Engineer: The target is the outer membrane lipoprotein carrier protein LolA: MTLSRRDLGFGLAAIASLAALPAAAQSGLSAEDRATLATAQTYLQNLTSAQGTFTETGAGGQRRSGRFWLQRPGRMRFEYTDPAGLLVVSDGSNVKRYDPRLNVFRQVPLGATPLSTFLARNVRLDQGVRIDRVTRMQSGAFALTVRDSSRPNDGSVILAFAGNPMRLQEWTITEASGARTRTQLTSLTPASGLSASLFRLTDPTRRPGRN

The starting minibinder is: EERLNEKELKKVARKIIKYLDKINKGDEKDLEKAIKLLKEGKEKGFDEIYPFMLAVEMADLLEDVKENGFSKEKRKEFKFLYKDLKMELEELIQ

Predicted complex (target, then binder):
Amino acid sequence: MTLSRRDLGFGLAAIASLAALPAAAQSGLSAEDRATLATAQTYLQNLTSAQGTFTETGAGGQRRSGRFWLQRPGRMRFEYTDPAGLLVVSDGSNVKRYDPRLNVFRQVPLGATPLSTFLARNVRLDQGVRIDRVTRMQSGAFALTVRDSSRPNDGSVILAFAGNPMRLQEWTITEASGARTRTQLTSLTPASGLSASLFRLTDPTRRPGRN
Amino acid sequence: EERLNEKELKKVARKIIKYLDKINKGDEKDLEKAIKLLKEGKEKGFDEIYPFMLAVEMADLLEDVKENGFSKEKRKEFKFLYKDLKMELEELIQ
Repeated sequence: MTLSRRDLGFGLAAIASLAALPAAAQSGLSAEDRATLATAQTYLQNLTSAQGTFTETGAGGQRRSGRFWLQRPGRMRFEYTDPAGLLVVSDGSNVKRYDPRLNVFRQVPLGATPLSTFLARNVRLDQGVRIDRVTRMQSGAFALTVRDSSRPNDGSVILAFAGNPMRLQEWTITEASGARTRTQLTSLTPASGLSASLFRLTDPTRRPGRN
Repeated sequence: EERLNEKELKKVARKIIKYLDKINKGDEKDLEKAIKLLKEGKEKGFDEIYPFMLAVEMADLLEDVKENGFSKEKRKEFKFLYKDLKMELEELIQ
């Protein structure tokens, strides 16, 4: 919602327009689907700080593993032990990746990644996200298949929740090419007192500047 | 509803692999049989979320292929799903 639509002397229409687009307005979702989404949204909102371990299986079947930390809003560190030294860090503004084997550093704005939705200060699974599928198992496990509503061809994410008590179990990222990367959280523990330094990564490839 | 026992589930898994192997080699005569088996495994057999979701995605892909044929893009998608699903089913059969 921007004030510019409001500023036109006319602004009840803008407010009504915003109010008329509630989370429940997505077509093709049953009441049960919407309840499942609400459950996932509440779970993610309550997952404010945590740490654990993961395995990752890439499109070629290569397996990777490591430790992770997360802290809402938008902060995350995936520290790989296999391959050793690979880092993926979000500082709340940018997601940074350093691969020491290649000596390659990359970063993208957090807003250009699914993390902007799932680790937002206020989680909204109905804003900027298209829900392709809500899948429920008789066990109570469920999965959400989602994509960026403004870039539907860029790929999709499956978030899977299971267990008693329920927790985030794994996710799968499917790229536009169809290539899939599966991340399984082998442990997930609420955490407190996480050091801010966990969520910083300075480009290791930069030489100390003459500048 | 009525779950497959271990022996029945392994039999379904072996049949799924057989038909997907044929489809991977270009033999598309039995797309409907593969779809039915994937749905049976999903509904009555698979207990873990990942093979469950792979079965859902593969069945949807094969439904689309049955109606519209393979494209280059759909063949790539099939190969990625097939690799993962076959691996999960082989582990289940062990």

Analyst: Every structure and binding outcome here is computed, not measured.

Engineer: Does F52Q+F80N in the binder weaken or strengthen its grip?

Analyst: It greatly weakens the predicted grip, so the starting design remains our reference. There, F52 on helix 3 rests against target T135 and M137, and F80 on helix 4 covers target G178 and A179. The candidate has no reliable placement. Replacing aromatic rings with polar amides may sacrifice hydrophobic contact, but neither swap is isolated.

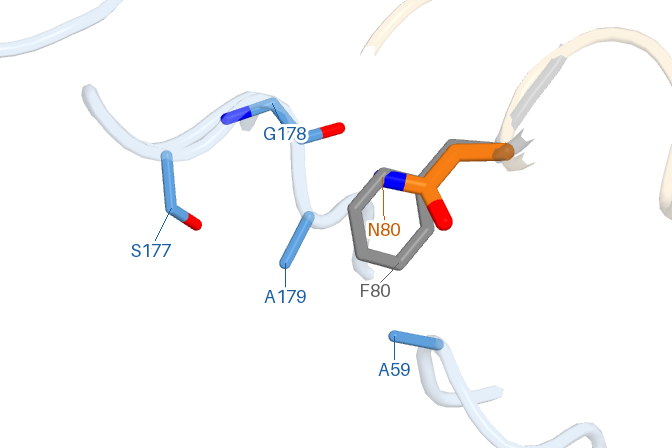
F80N overlaid on the earlier pose near target S177, G178 and A179, with the old side chain gray, the new orange and target residues blue. Here and below, any dashes link polar atoms that lie close in one sampled model; only those that persist from model to model count as bonds in the text.

Engineer: How does R3Y+K83G stack up against the reference?

Analyst: Roughly level in predicted binding. The binder's loop residue R3 only grazes target Q138, and K83 on helix 4 brushes target A59, G60 and G61. Neither replacement keeps a consistent contact, suggesting those touches contribute little here.

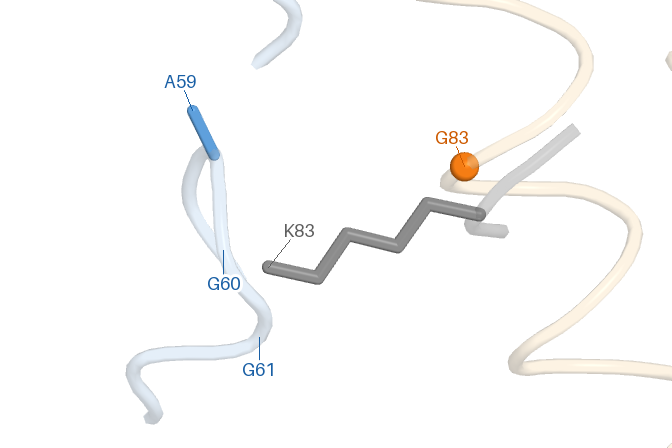
K83G beside target A59, G60 and G61.

Engineer: If we make F52Y+L54E, do we lose affinity?

Analyst: Yes, predicted affinity falls sharply, and no dependable pose emerges. Tyrosine adds a hydroxyl to the ring lying against target T135 and M137. L54 on helix 3 hardly reaches target R180, so a charge there might instead disturb the binder's fold. Either could be responsible.

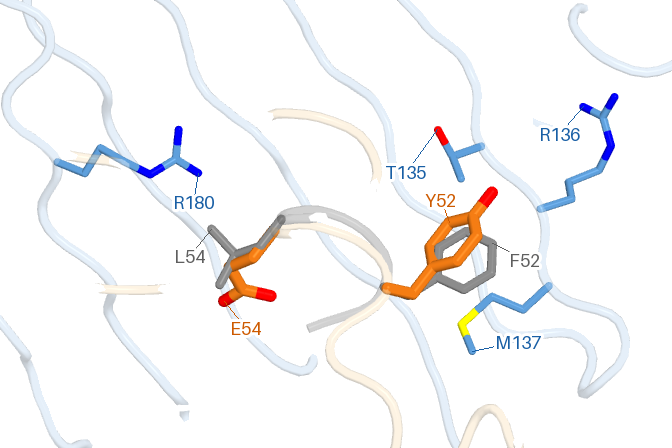
F52Y+L54E overlaid on the earlier pose, with target T135, M137 and R180.

Engineer: Does N5T+F80S hurt or help binding?

Analyst: Neither, the predictions say. Binder loop position 5 has no lasting target contact either way. S80 gives up the ring's contact with target A179, but stays against G178 and hydrogen-bonds to its backbone, which may compensate. This makes F52Q the likelier culprit in the first candidate, although asparagine need not behave like serine.

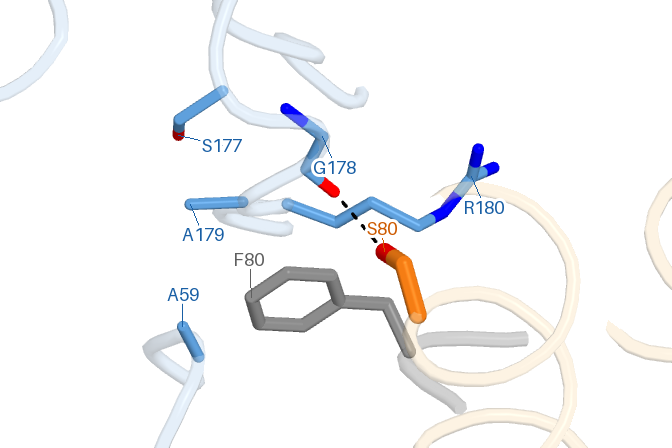
F80S near target G178 and A179.

Engineer: Would E1I count as affinity maturation?

Analyst: No, predicted affinity stays flat. Neither glutamate nor isoleucine at the binder's N-terminus engages the target consistently.

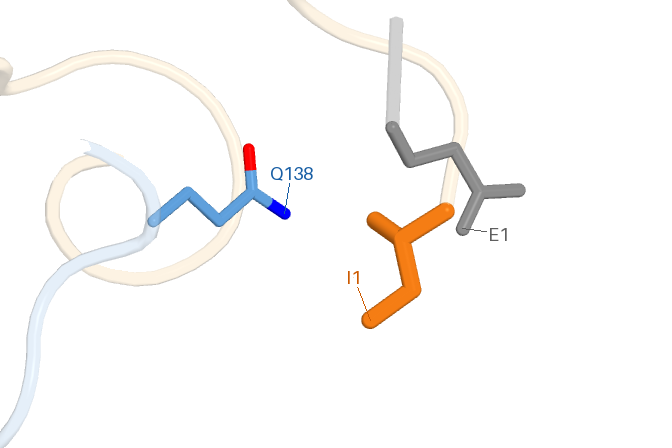
E1I with target Q138.

Engineer: Does V56Q leave binding unchanged?

Analyst: Yes, essentially, as modelled. V56 on binder helix 3 leans against target R133, whereas glutamine only skims R133 and T135. A polar side chain seems tolerated, but this one forms no firm interaction.

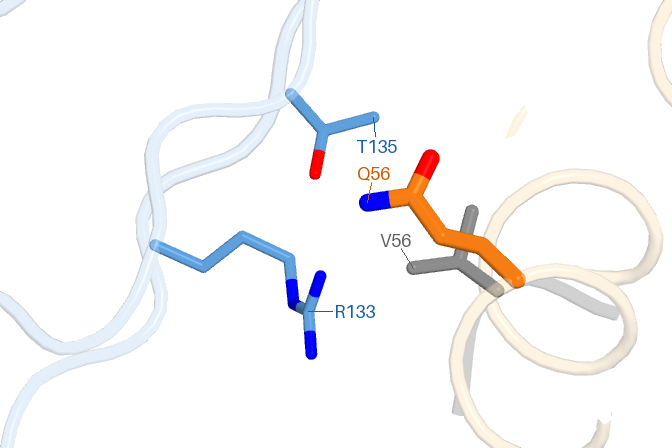
V56Q beside target R133 and T135.

Engineer: Is the grip weaker or stronger with D84E?

Analyst: Weaker, by prediction. D84 on binder helix 4 lightly touches target R180. Glutamate loses that touch, and binder F80 also comes away from target G178 and A179. The charge is the same, so the extra length may be unsettling this helix's fit.

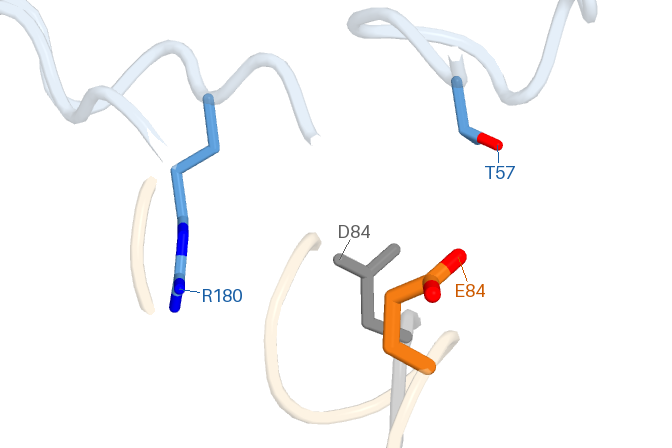
D84E with target T57 and R180.

Engineer: Where does E1Q+Y50W stand against the reference?

Analyst: Behind it in predicted binding. Binder position 1 still makes no regular contact. Y50 on helix 3 lies against target R182, and tryptophan keeps that while also reaching T172. The larger ring is the likelier cause, though it isn't tested alone and the contacts don't explain the drop.

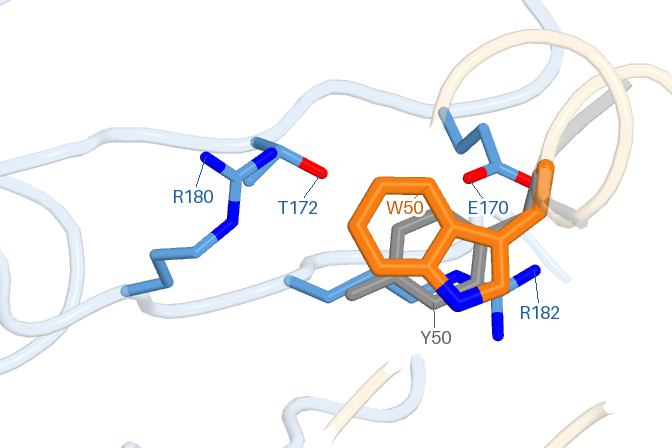
Y50W among target E170, T172, R180 and R182.

Engineer: Does D47F+I49F cost us affinity?

Analyst: Yes, predicted affinity drops steeply, with no trustworthy pose. Binder loop residue D47 only brushes target M137, but I49 on helix 3 nestles among target M137, F142, A143 and A160. Phenylalanine may be too bulky for that hydrophobic patch, though D47F could contribute.

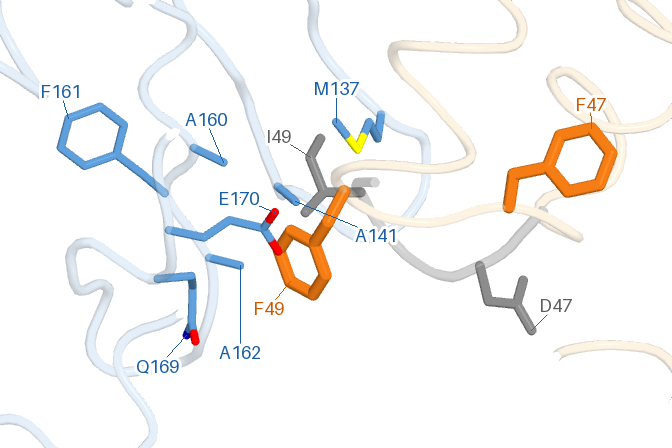
D47F+I49F near target M137, A141 and A160.

Engineer: Does E1M+V56E hurt or help?

Analyst: It helps predicted binding, and this candidate becomes the reference. Binder M1 stays unengaged. Like valine, E56 lies against target R133, but it adds a salt bridge to that arginine and a hydrogen bond to target T135, while binder M53 loses contact with T135. Since neutral glutamine brought no gain, the negative charge probably matters, although V56E isn't isolated.

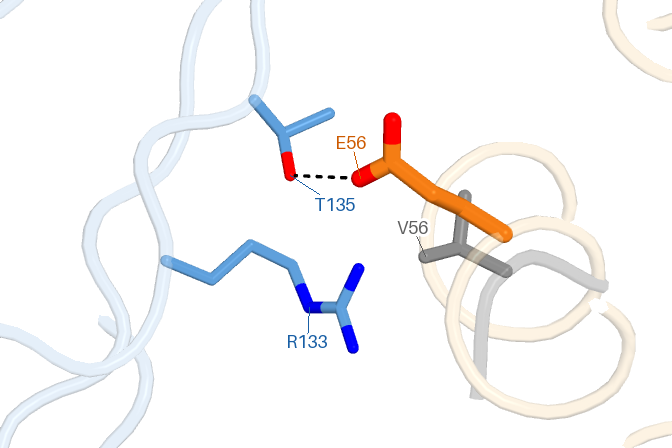
V56E beside target R133 and T135.

Engineer: Is F80R an affinity-maturing swap?

Analyst: No, it severely erodes predicted affinity. In the reference, binder F80 covers target S177, G178 and A179; with arginine, no pose is convincing. Serine was tolerated earlier, so losing the ring seems an incomplete explanation. A long, positive side chain may sit badly so near target R180.

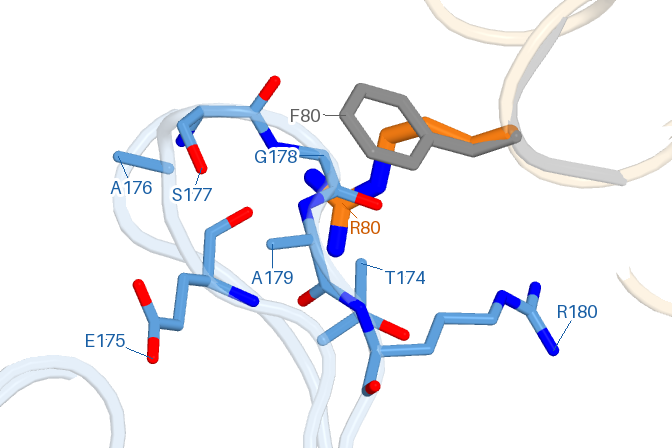
F80R overlaid on the earlier pose, with target S177, G178, A179 and R180.

Engineer: Does binding stay the same with P51L+F80S?

Analyst: No, predicted binding goes far down and the placement becomes uncertain. Binder P51 has no persistent target contact, but proline may shape the start of helix 3, between the contacting residues Y50 and F52. The earlier tolerance of F80S casts suspicion on P51L. That was a different reference, however, so removing the ring from target S177 through A179 could also matter.

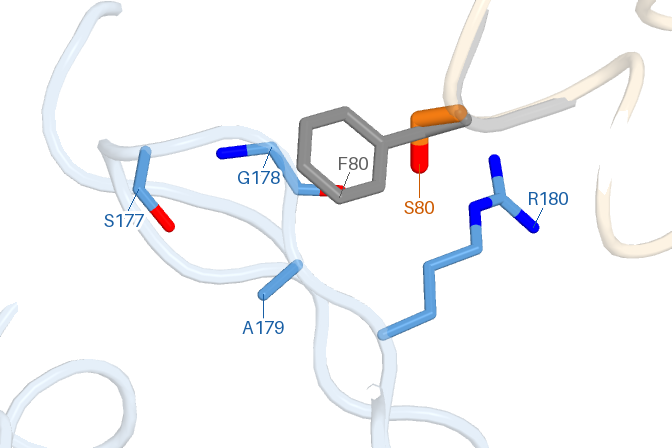
F80S overlaid on the earlier pose, near target S177, G178 and A179.

Engineer: Does E48K+D84S loosen or tighten the grip?

Analyst: It tightens the predicted grip, and both swaps enter the reference. Binder loop position 48 just grazes target M137 before and after, as position 84 does target R180. The new contact is binder L81 settling against R180. A small serine might let helix 4 sit more comfortably, consistent with the longer glutamate faring worse, but the credit can't be divided.

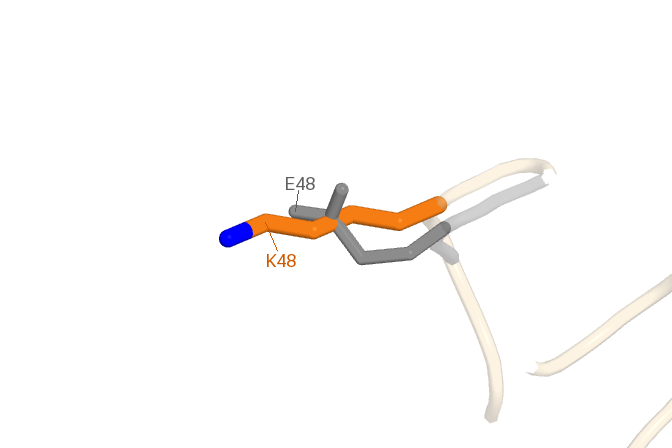
E48K, with no target residue near enough to be drawn.

Engineer: How does M53V compare with the reference?

Analyst: It comes out ahead in predicted binding and is carried forward. On binder helix 3, methionine contacts target I158, while valine reaches both I158 and T135. Binder Y50 also gains contact with target T172, though L81 leaves target R180. The compact, branched side chain probably seats the helix better against the target's strands.

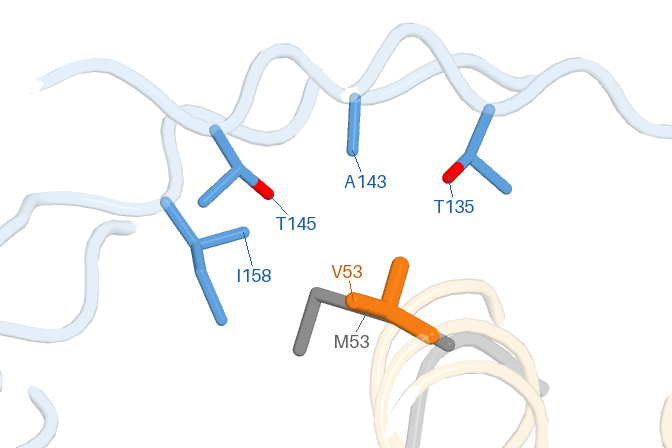
M53V among target T135, A143, T145 and I158.

Engineer: Do we give up affinity with K48Y+K83N?

Analyst: Yes, predicted affinity falls, so the reference stands. Binder position 48 still only skims target M137. In this reference, binder K83 hydrogen-bonds to the backbone of target A59, and the shorter asparagine loses that link. This could explain the decline, since K83 lacked that bond when glycine was tolerated, but K48Y may share the blame.

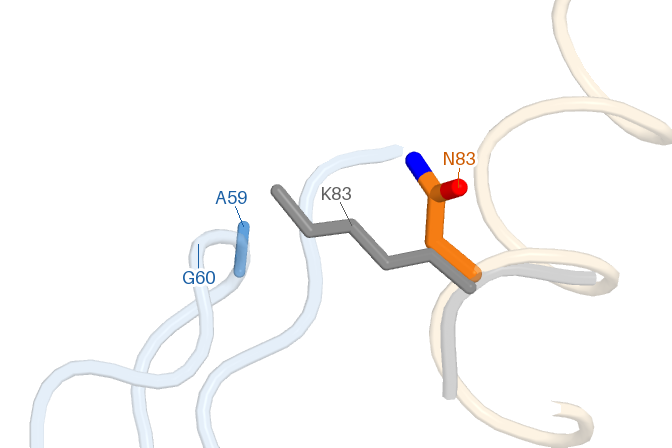
K83N near target A59 and G60.

Engineer: Which design is best overall?

Analyst: The one carrying E1M+E48K+M53V+V56E+D84S, with a confidently modelled interface and far better predicted binding than the start: MERLNEKELKKVARKIIKYLDKINKGDEKDLEKAIKLLKEGKEKGFDKIYPFVLAEEMADLLEDVKENGFSKEKRKEFKFLYKSLKMELEELIQ

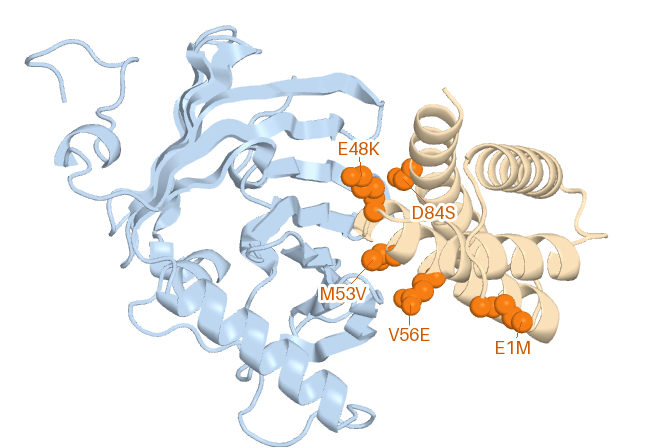
The final complex, with the target pale blue, the binder pale orange and side chains that differ from the start as orange spheres.

Engineer: What does this target want from a binder?

Analyst: The predictions favor closely fitted hydrophobic side chains on helix 3, flanked by acids. Binder I49 occupies the patch of target M137, A141, F142, A143 and A160. Binder F52 covers target T135 and M137, a compact V53 meets target T135 and I158, and Y50 lies against target T172 and R182.

The acids pair with target arginines: binder E56 and D60 with R133, E57 with R180, and E88 with R182. Of these, only position 56 was varied.

On helix 4, binder F80 covers target G178 and A179, though serine can serve in at least one setting. Binder K83 reaches the backbone of target A59, M87 rests on target G61, and a small residue appears to suit position 84.

The predictions argue against arginine at binder position 80 and glutamate at 84. Less certainly, because these swaps came in pairs, they discourage larger rings at 49 or 50, added polarity at 52, a charge at 54, replacing P51, and shortening K83 once it makes its backbone bond.